# Redesigning a minibinder for a bacterial cyclic nucleotide-binding protein

The target was a bacterial cyclic nucleotide-binding protein, or possibly one domain of it: MSRSRIAGLQRTPMFGAVSDQTLEFLLDRVDRREVKAGDYFFREGETGNSAYLLESGEASVLKDWCGQVHRLRGLSTGDCFGEVALLDLGKRSASIRADVDSDAIEIRAKDLHALVKRDPEQFALIYMNLGRELSRRLREADERLFRAHFEDHASLDGYAFEASKL

The starting design was a 70-residue minibinder: SVFDMFLETLKNLRNFTVEELEEKIKEVEEMIKDVEENGGSPIDLLFLKAMYLVLEAVREKKRRKEALAQ

A model of the two together, with the target as the first chain:
Amino acid sequence: MSRSRIAGLQRTPMFGAVSDQTLEFLLDRVDRREVKAGDYFFREGETGNSAYLLESGEASVLKDWCGQVHRLRGLSTGDCFGEVALLDLGKRSASIRADVDSDAIEIRAKDLHALVKRDPEQFALIYMNLGRELSRRLREADERLFRAHFEDHASLDGYAFEASKL
Amino acid sequence: SVFDMFLETLKNLRNFTVEELEEKIKEVEEMIKDVEENGGSPIDLLFLKAMYLVLEAVREKKRRKEALAQ
Repeated sequence: MSRSRIAGLQRTPMFGAVSDQTLEFLLDRVDRREVKAGDYFFREGETGNSAYLLESGEASVLKDWCGQVHRLRGLSTGDCFGEVALLDLGKRSASIRADVDSDAIEIRAKDLHALVKRDPEQFALIYMNLGRELSRRLREADERLFRAHFEDHASLDGYAFEASKL
Repeated sequence: SVFDMFLETLKNLRNFTVEELEEKIKEVEEMIKDVEENGGSPIDLLFLKAMYLVLEAVREKKRRKEALAQ
């Protein structure tokens, strides 16, 4: 039971290569969040200090622009969200709505801070995993913006977003 | 980059002396202050704050180990 869950978590981007002992420590401290279909894990603008890892279900990342709600992307089992709040209290930059009944692990900044004192190398590994995932998502978002801009402004030569010159 | 600094710090983490850790902590504190004041990258801030916490924890562990050995 616990071993199967740990192995599953180790296959997620957030916990890749994280030891069994570290996951046991974290799972003993974290809370489970159940969110019914149509309800929210959190809404844009709320203050948050937790990240989540979706263990079952599906969710949507939603953002309100000019009174219209846009779905930025979907979340499926193994995805993490809200992770920027792990280091700072800040306002949520998007809403996360469960599309079906969903379960997530809620990881608070204080849960990871307890780990840093016991095993700073495992703490650092989790943050490396989060940083790689965030970097991947930023590259994907930049690619989508570039393609949308190029497709909408074919007459403009689309040069403004070339990152290779930095 | 800040990510490269984070990786390098992790590679050398166990080998730093207390003095080297204090120097690194001071450097990271200044970088955090600069990013916060000048509106830098949130991802850089994430890694800088993680690096600070790791360095501080290792420094304290080494200080405690040295005190017990004496």

The site on the target was mostly helical. One part ran from His113 to Leu138, mixing hydrophobic side chains with polar and charged ones, and the other was a short stretch from Val84 to Leu89. Every structure and effect reported here came from computational prediction, and none was measured.

Each step made one change to the current lead, meaning the best design so far. At first that was the starting design, which could not be placed on the target with confidence.

## Step 1: L10Q

Leu10, in the binder's first helix, had no reliable contacts when it was changed to glutamine. The predicted verdict was an impaired binder, and the change was dropped. The variant's placement was also uncertain, so contacts could not explain the result, though losing a hydrophobic side chain may have mattered.

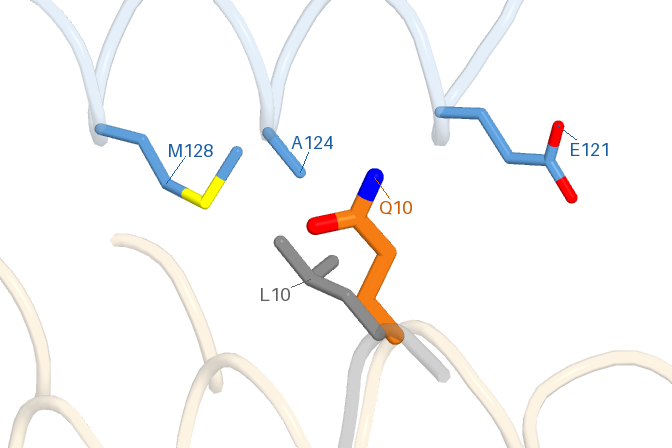
L10Q, with the old side chain in gray, the new one in orange, and target residues Glu121, Ala124 and Met128 in blue. The close-ups each come from a single predicted structure, whose polar contacts are dashed; the text follows the consensus of the predictions, so the two can differ.

## Step 2: F47K

Phe47, in the binder's third helix and likewise without a known partner, became lysine. With F47K, the binder was predicted to hold the target less avidly, so phenylalanine stayed. No dependable binding mode emerged to show why, but a positive charge may have been unwelcome here.

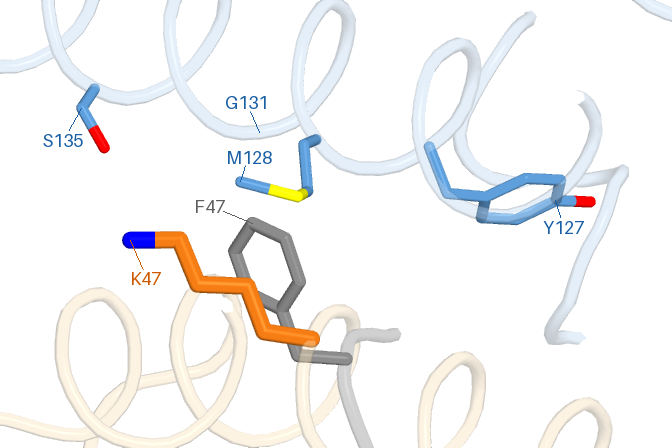
F47K beside target residues Tyr127, Met128, Gly131 and Ser135.

## Step 3: L45V

Binder Leu45, another third-helix residue with no assignable contacts, was shortened to valine. The modelling left the binder about as potent as the current lead, and the change was not kept. Trading one aliphatic side chain for another did nothing to settle where the binder sat.

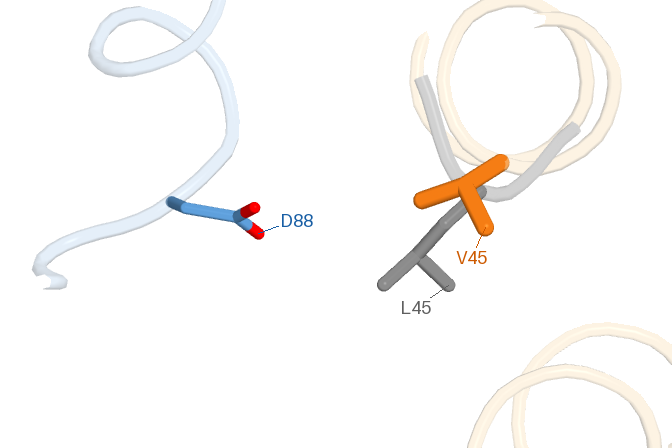
L45V shown with Asp88 of the target.

## Step 4: F47T

The binder's Phe47, still without a defined partner, was changed to the small, polar threonine. This left predicted binding essentially as it was, and the starting design remained the current lead. Placement stayed uncertain, but the comparison suggested that lysine's earlier penalty came from its charge or length more than from the missing ring.

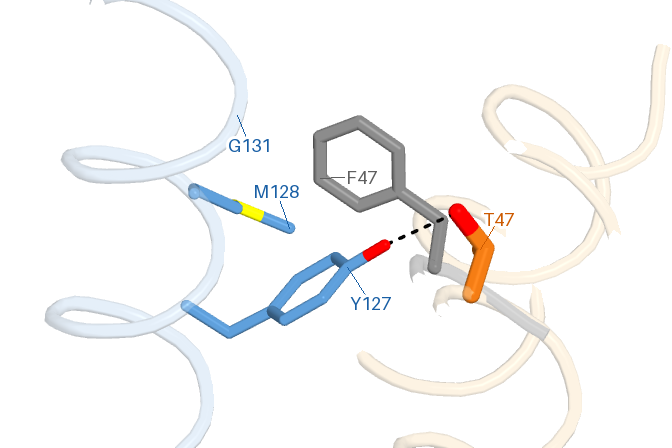
F47T with target residues Tyr127, Met128 and Gly131.

## Step 5: K49Q

Lys49, on the binder's third helix, had no trustworthy contacts before it became neutral glutamine. With K49Q, the binder was expected to bind about as tightly, and lysine was retained. Gln49 only grazed target Leu87, apparently too lightly to matter.

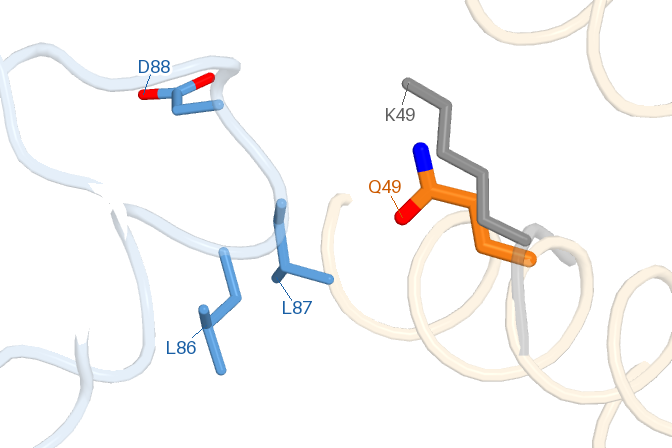
K49Q near target residues Leu86, Leu87 and Asp88.

## Step 6: R14K

Arg14, on the binder's first helix and with no established partner, was exchanged for lysine. Taken alone, R14K was predicted to bind about as well as the current lead, and it was set aside. Lys14 made glancing contact with target Glu121. Both side chains are positive, which may be why the swap meant little.

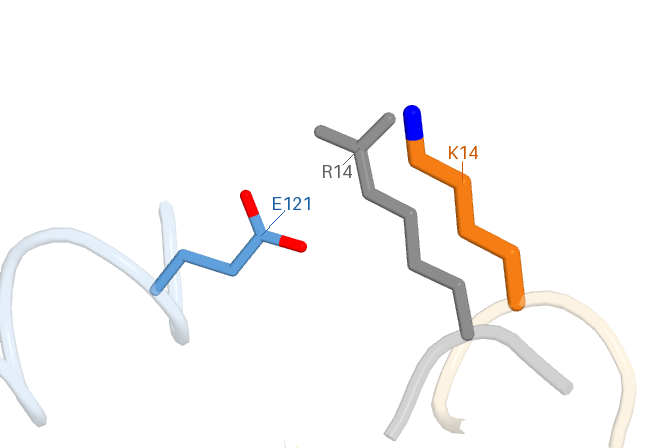
R14K and the target's Glu121.

## Step 7: L53M

Leu53, in the binder's third helix, had no dependable contacts either, and it was replaced by methionine. The computed verdict was a greatly improved binder, and L53M became the current lead.

The binder now had a defined position, with Met53 nestled against target His113, Val116 and Phe123. Methionine is about as large as leucine but is unbranched, longer and more flexible. It probably reached into this patch in a way that leucine's forked tip could not.

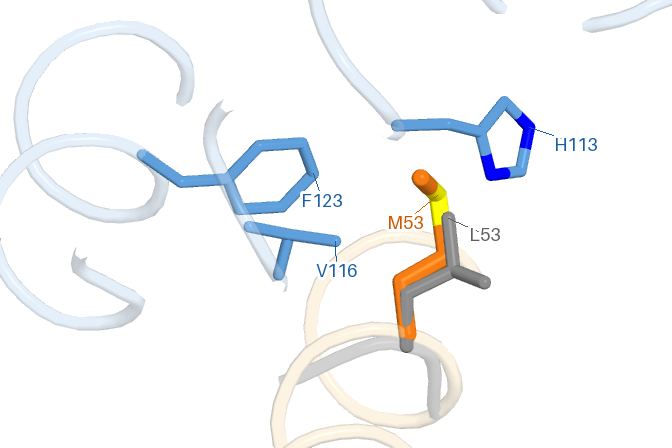
L53M among target residues His113, Val116 and Phe123.

## Step 8: V54A

Binder Val54, which rested against target Pro120 and Phe123, was trimmed to alanine. With V54A, the binder was predicted to bind far less avidly, and the change was discarded. The variant could no longer be placed reliably. Valine's two methyl groups likely filled space that was essential to the hydrophobic patch it shared with binder Met53.

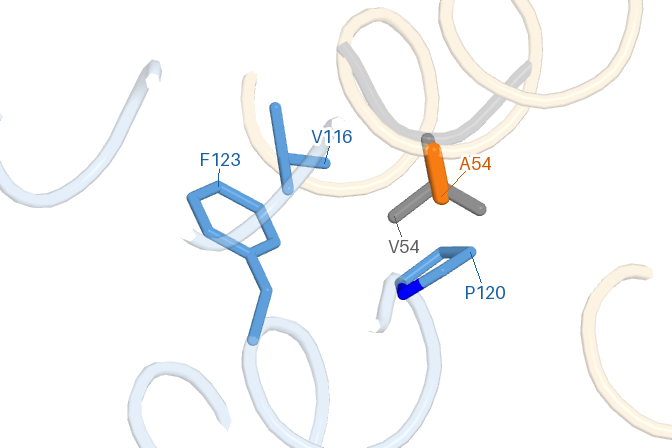
V54A laid onto the earlier design's pose, with target residues Val116, Pro120 and Phe123.

## Step 9: I43E

Ile43, near the start of the binder's third helix, lay against target Leu134 and Leu138 and was changed to glutamate. In the prediction, I43E rendered the binder far less potent than the current lead, so it was rejected. The defined binding mode was lost again. A carboxylate is costly to strip of water, and leucines would presumably have offered nothing in return.

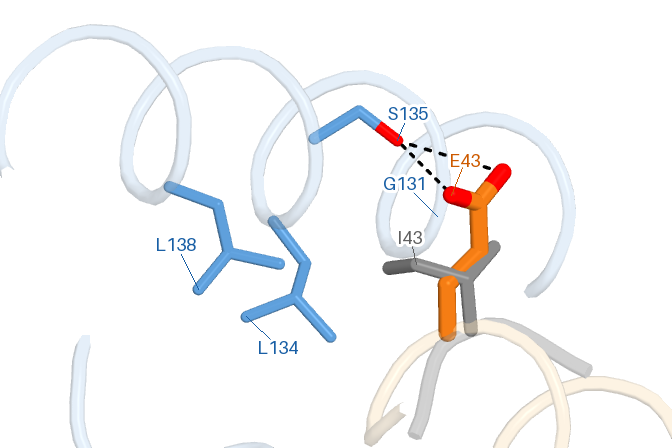
I43E with target residues Gly131, Leu134, Ser135 and Leu138.

## Step 10: M53G

Binder Met53, in contact with target His113, Val116 and Phe123, was changed to glycine. This sharply weakened predicted binding, and methionine stayed. With no side chain here, the binder had no convincing position on the target. Lost packing was the likely cause, perhaps compounded by glycine's tendency to destabilize helices.

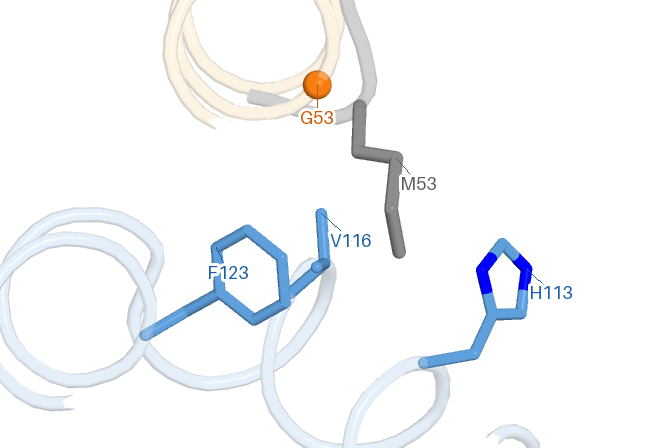
M53G beside the target's His113, Val116 and Phe123.

## Step 11: K49E

In the current lead, binder Lys49 donated a hydrogen bond to the backbone of target Leu87. Changing it to glutamate reversed its charge. With K49E, the binder was expected to bind much less tightly, and the change was dropped.

Glu49 made no lasting contact with the target, and a new one between binder Leu7 and target Met128 did not compensate. Since glutamine had been tolerated, albeit in an earlier design, the negative charge was the likely problem. It may have been repelled by the target's backbone oxygens and nearby Asp88.

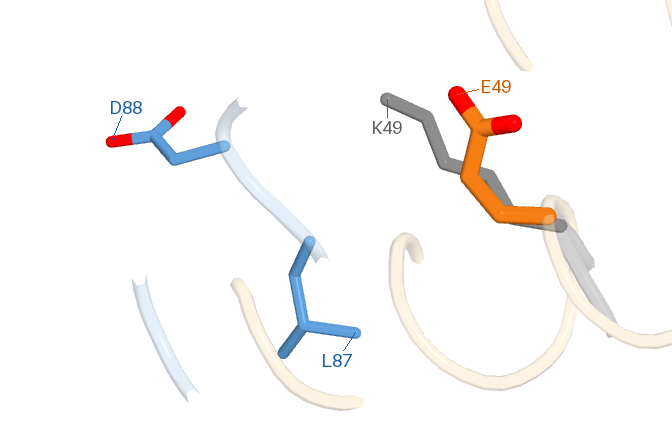
K49E with target residues Leu87 and Asp88.

## Step 12: A57S

Binder Ala57, a helical turn beyond Met53, touched target Val116 and was changed to serine. On its own, A57S was predicted to bind less tightly than the current lead, so alanine remained.

Ser57 still touched target Val116 and even added a hydrogen bond to its backbone. That bond may not have repaid the cost of burying a hydroxyl group, and serine also favors helices less than alanine does.

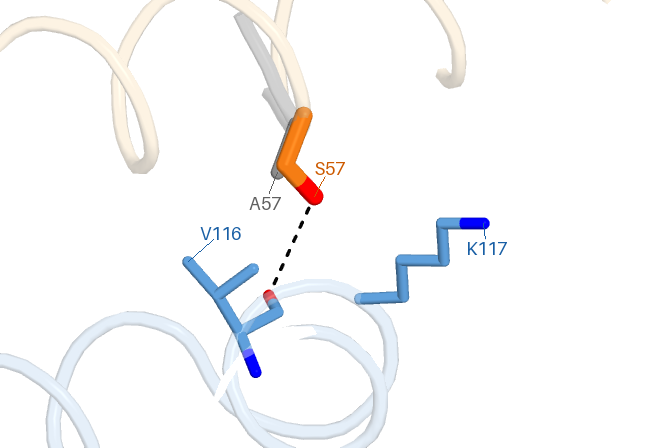
A57S next to target residues Val116 and Lys117.

## Step 13: I43V

The binder's Ile43, lying against target Leu134 and Leu138, was shortened by one carbon to valine. The predicted verdict was an improved binder, and I43V joined L53M in the current lead.

Val43 met target Leu134 and Ser135, while binder Pro42 took over the contact with target Leu138. Binder Leu45 also reached target Leu87, although farther along the helix Val58 lost touch with target Pro120. A smaller side chain that was still hydrophobic, unlike glutamate, may have let the start of the helix settle closer.

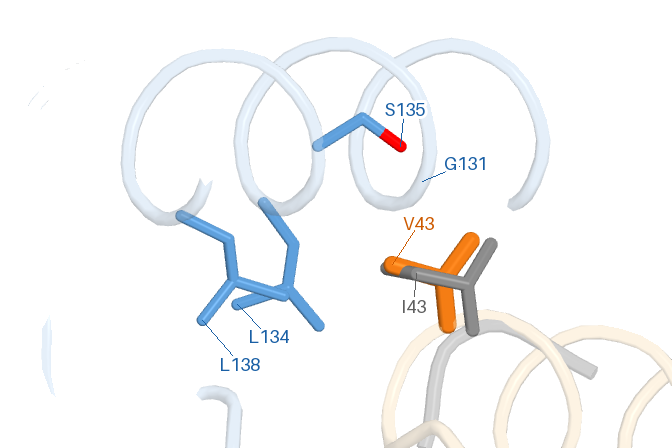
I43V among target residues Gly131, Leu134, Ser135 and Leu138.

## Step 14: A50I

Ala50, midway along the binder's third helix, sat against target Tyr127 and was enlarged to isoleucine. With A50I, the binder was predicted to bind much as before, and the change was not carried forward.

Ile50 reached both Phe123 and Tyr127 of the target, and the binder shifted. Its Phe3, Phe6 and Leu7 gained contacts with target Gly131, Tyr127 and Met128, respectively. Meanwhile its Pro42, Val43 and Leu45 lost theirs with target Leu138, Ser135 and Leu87. The gains on the first helix seemed to cancel the losses on the third.

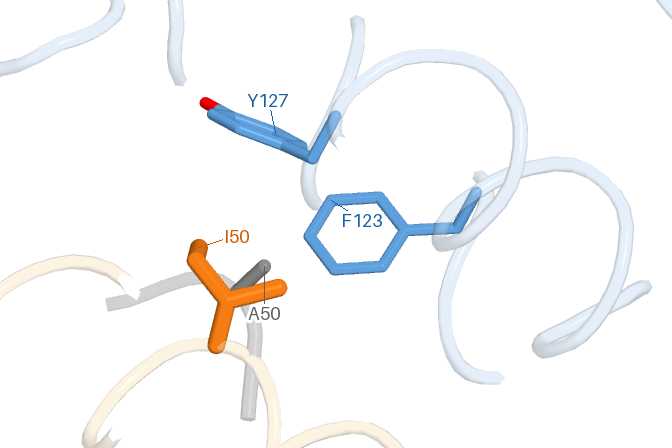
A50I with the target's Phe123 and Tyr127.

## Step 15: M53R

Binder Met53, seated against target His113, Val116 and Phe123, was replaced with arginine. The change was predicted to make the binder less potent than the current lead, and it was not kept.

Arg53 formed a salt bridge with target Asp88 and a hydrogen bond to His113, and it still lay against His113 and Phe123, but it lost Val116. Elsewhere, binder Val43 gained contact with target Gly131. Arginine's long chain seemed to imitate methionine only in part, and its polar bonds probably did not cover the cost of poorer packing and a partly buried charge.

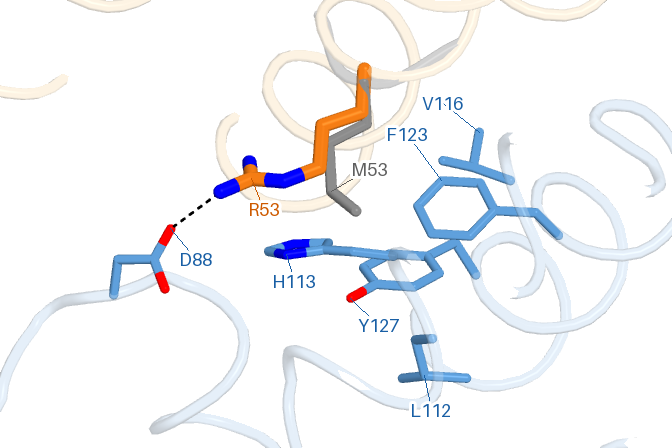
M53R with target residues Asp88, Leu112, His113, Val116, Phe123 and Tyr127.

## Step 16: K61R

Lys61, late in the binder's third helix, had no persistent contact with the target and was changed to arginine. The swap greatly weakened predicted binding, so lysine stayed. Arg61 formed a hydrogen bond to the backbone of target Lys117, while binder Leu45 lost contact with target Leu87. The new bond might have tilted the helix, but these contacts did not explain so large a loss.

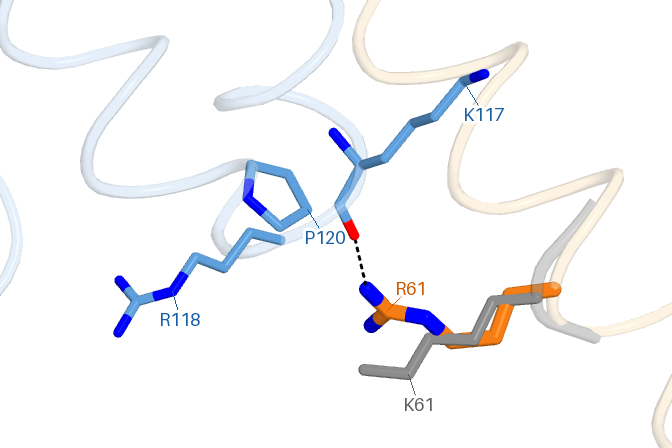
K61R near target residues Lys117, Arg118 and Pro120.

## Step 17: T9V

Thr9, in the binder's first helix, made no consistent contact with the target. It became valine, which has a methyl group in place of the hydroxyl. With T9V, the binder was expected to bind more tightly, and the change was added to the current lead.

Val9 did not engage the target either, but binder Leu13 now met target Pro120, and binder Val43 met target Gly131. The benefit was probably indirect, perhaps from better packing within the binder that adjusted how its helices faced the site.

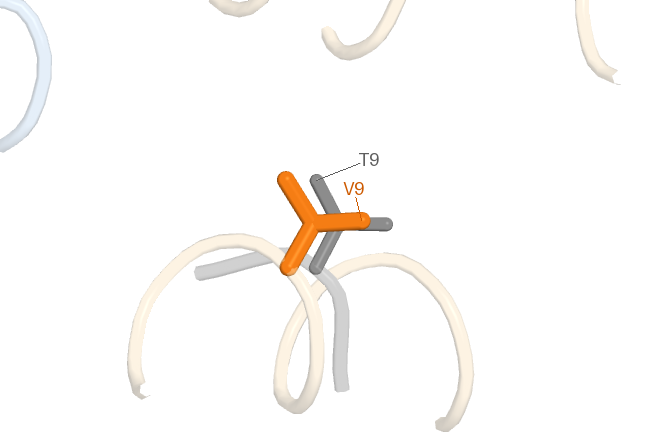
T9V, with no target residue close enough to be drawn.

## Step 18: K49Q

Binder Lys49, which now both leaned on target Leu87 and hydrogen-bonded to its backbone, was again changed to glutamine. Taken alone, this change gave a variant predicted to bind about as tightly as the current lead, and it was not adopted.

Gln49 stayed against target Leu87 but lost the hydrogen bond. That bond therefore appeared dispensable, which supported the idea that glutamate had done its damage through its negative charge.

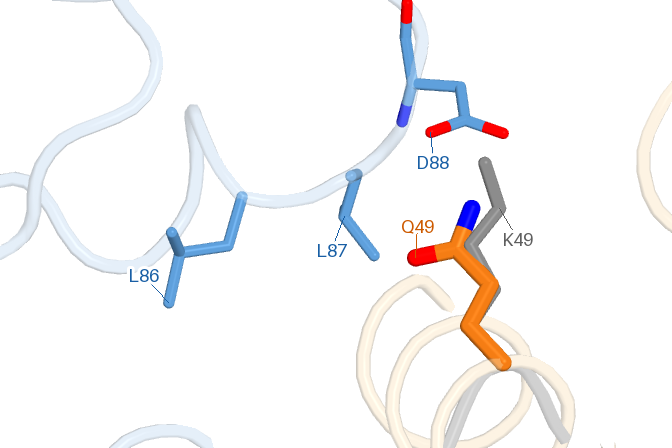
K49Q alongside the target's Leu86, Leu87 and Asp88.

## Step 19: P42I

Pro42, early in the binder's third helix, touched target Leu138 and was changed to isoleucine. The computed verdict was an improved binder, and P42I entered the current lead.

Ile42 lay against target Val84 and Leu87 instead. The larger hydrophobic side chain probably gave a better grip on this part of the site, although removing proline's constraint on the backbone may also have contributed.

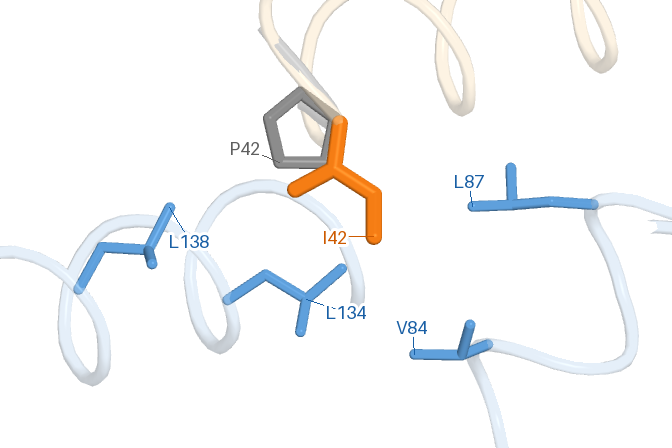
P42I with target residues Val84, Leu87, Leu134 and Leu138.

## The design with T9V/P42I/I43V/L53M

The best design overall carried these four changes: SVFDMFLEVLKNLRNFTVEELEEKIKEVEEMIKDVEENGGSIVDLLFLKAMYMVLEAVREKKRRKEALAQ

It was predicted to bind far better than the starting design, and its interface was modelled with confidence.

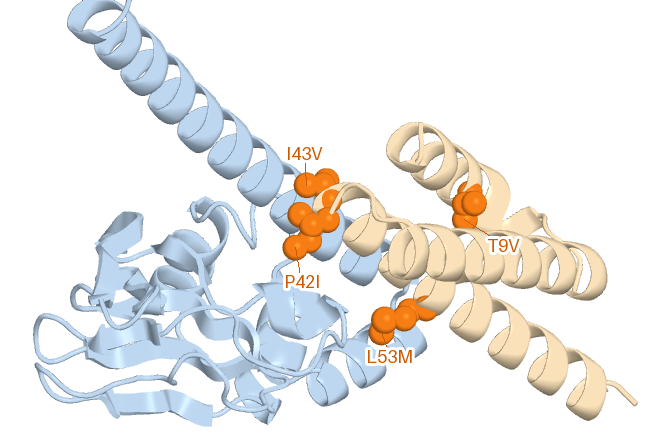
The whole final complex, with the target in pale blue, the binder in pale orange and the side chains that differ from the start as orange spheres.

## What this target wants from a binder

The predictions favored a closely fitted hydrophobic face built from two helices. On the binder's third helix, they preferred long, flexible methionine at position 53, against target His113, Val116 and Phe123, over leucine, glycine or arginine. Next to it, position 54 needed the bulk of valine against target Pro120 and Phe123, while position 57 did better with alanine than serine. Near the start of that helix, they favored isoleucine at 42, facing target Val84 and Leu87, and compact valine at 43, facing target Gly131, Leu134 and Ser135.

Between these patches, binder Leu46 touched target Leu87, Tyr127 and Leu130, binder Phe47 touched target Met128 and Gly131, and binder Ala50 sat on target Tyr127, where extra bulk brought no net gain. From the binder's first helix, Phe3, Phe6, Leu7 and Leu10 gathered around target Met128. Binder Leu13 and Val58 met target Pro120, and binder Arg14 formed a salt bridge with target Glu121. Most of these contacts were never tested in a well-placed binder, so their individual worth remained uncertain. Away from direct contact, valine was favored over threonine at position 9.

The predictions argued against negative charge at binder positions 43 and 49, although either lysine or glutamine served at 49. They also disfavored arginine at 61 and, on less certain structural grounds, glutamine at 10 and lysine at 47. Extra polar bonds were a poor guide: A57S, M53R and K61R each added a hydrogen bond, and each lowered predicted binding. What the modelling mainly rewarded was nonpolar side chains of a size and shape that suited their place.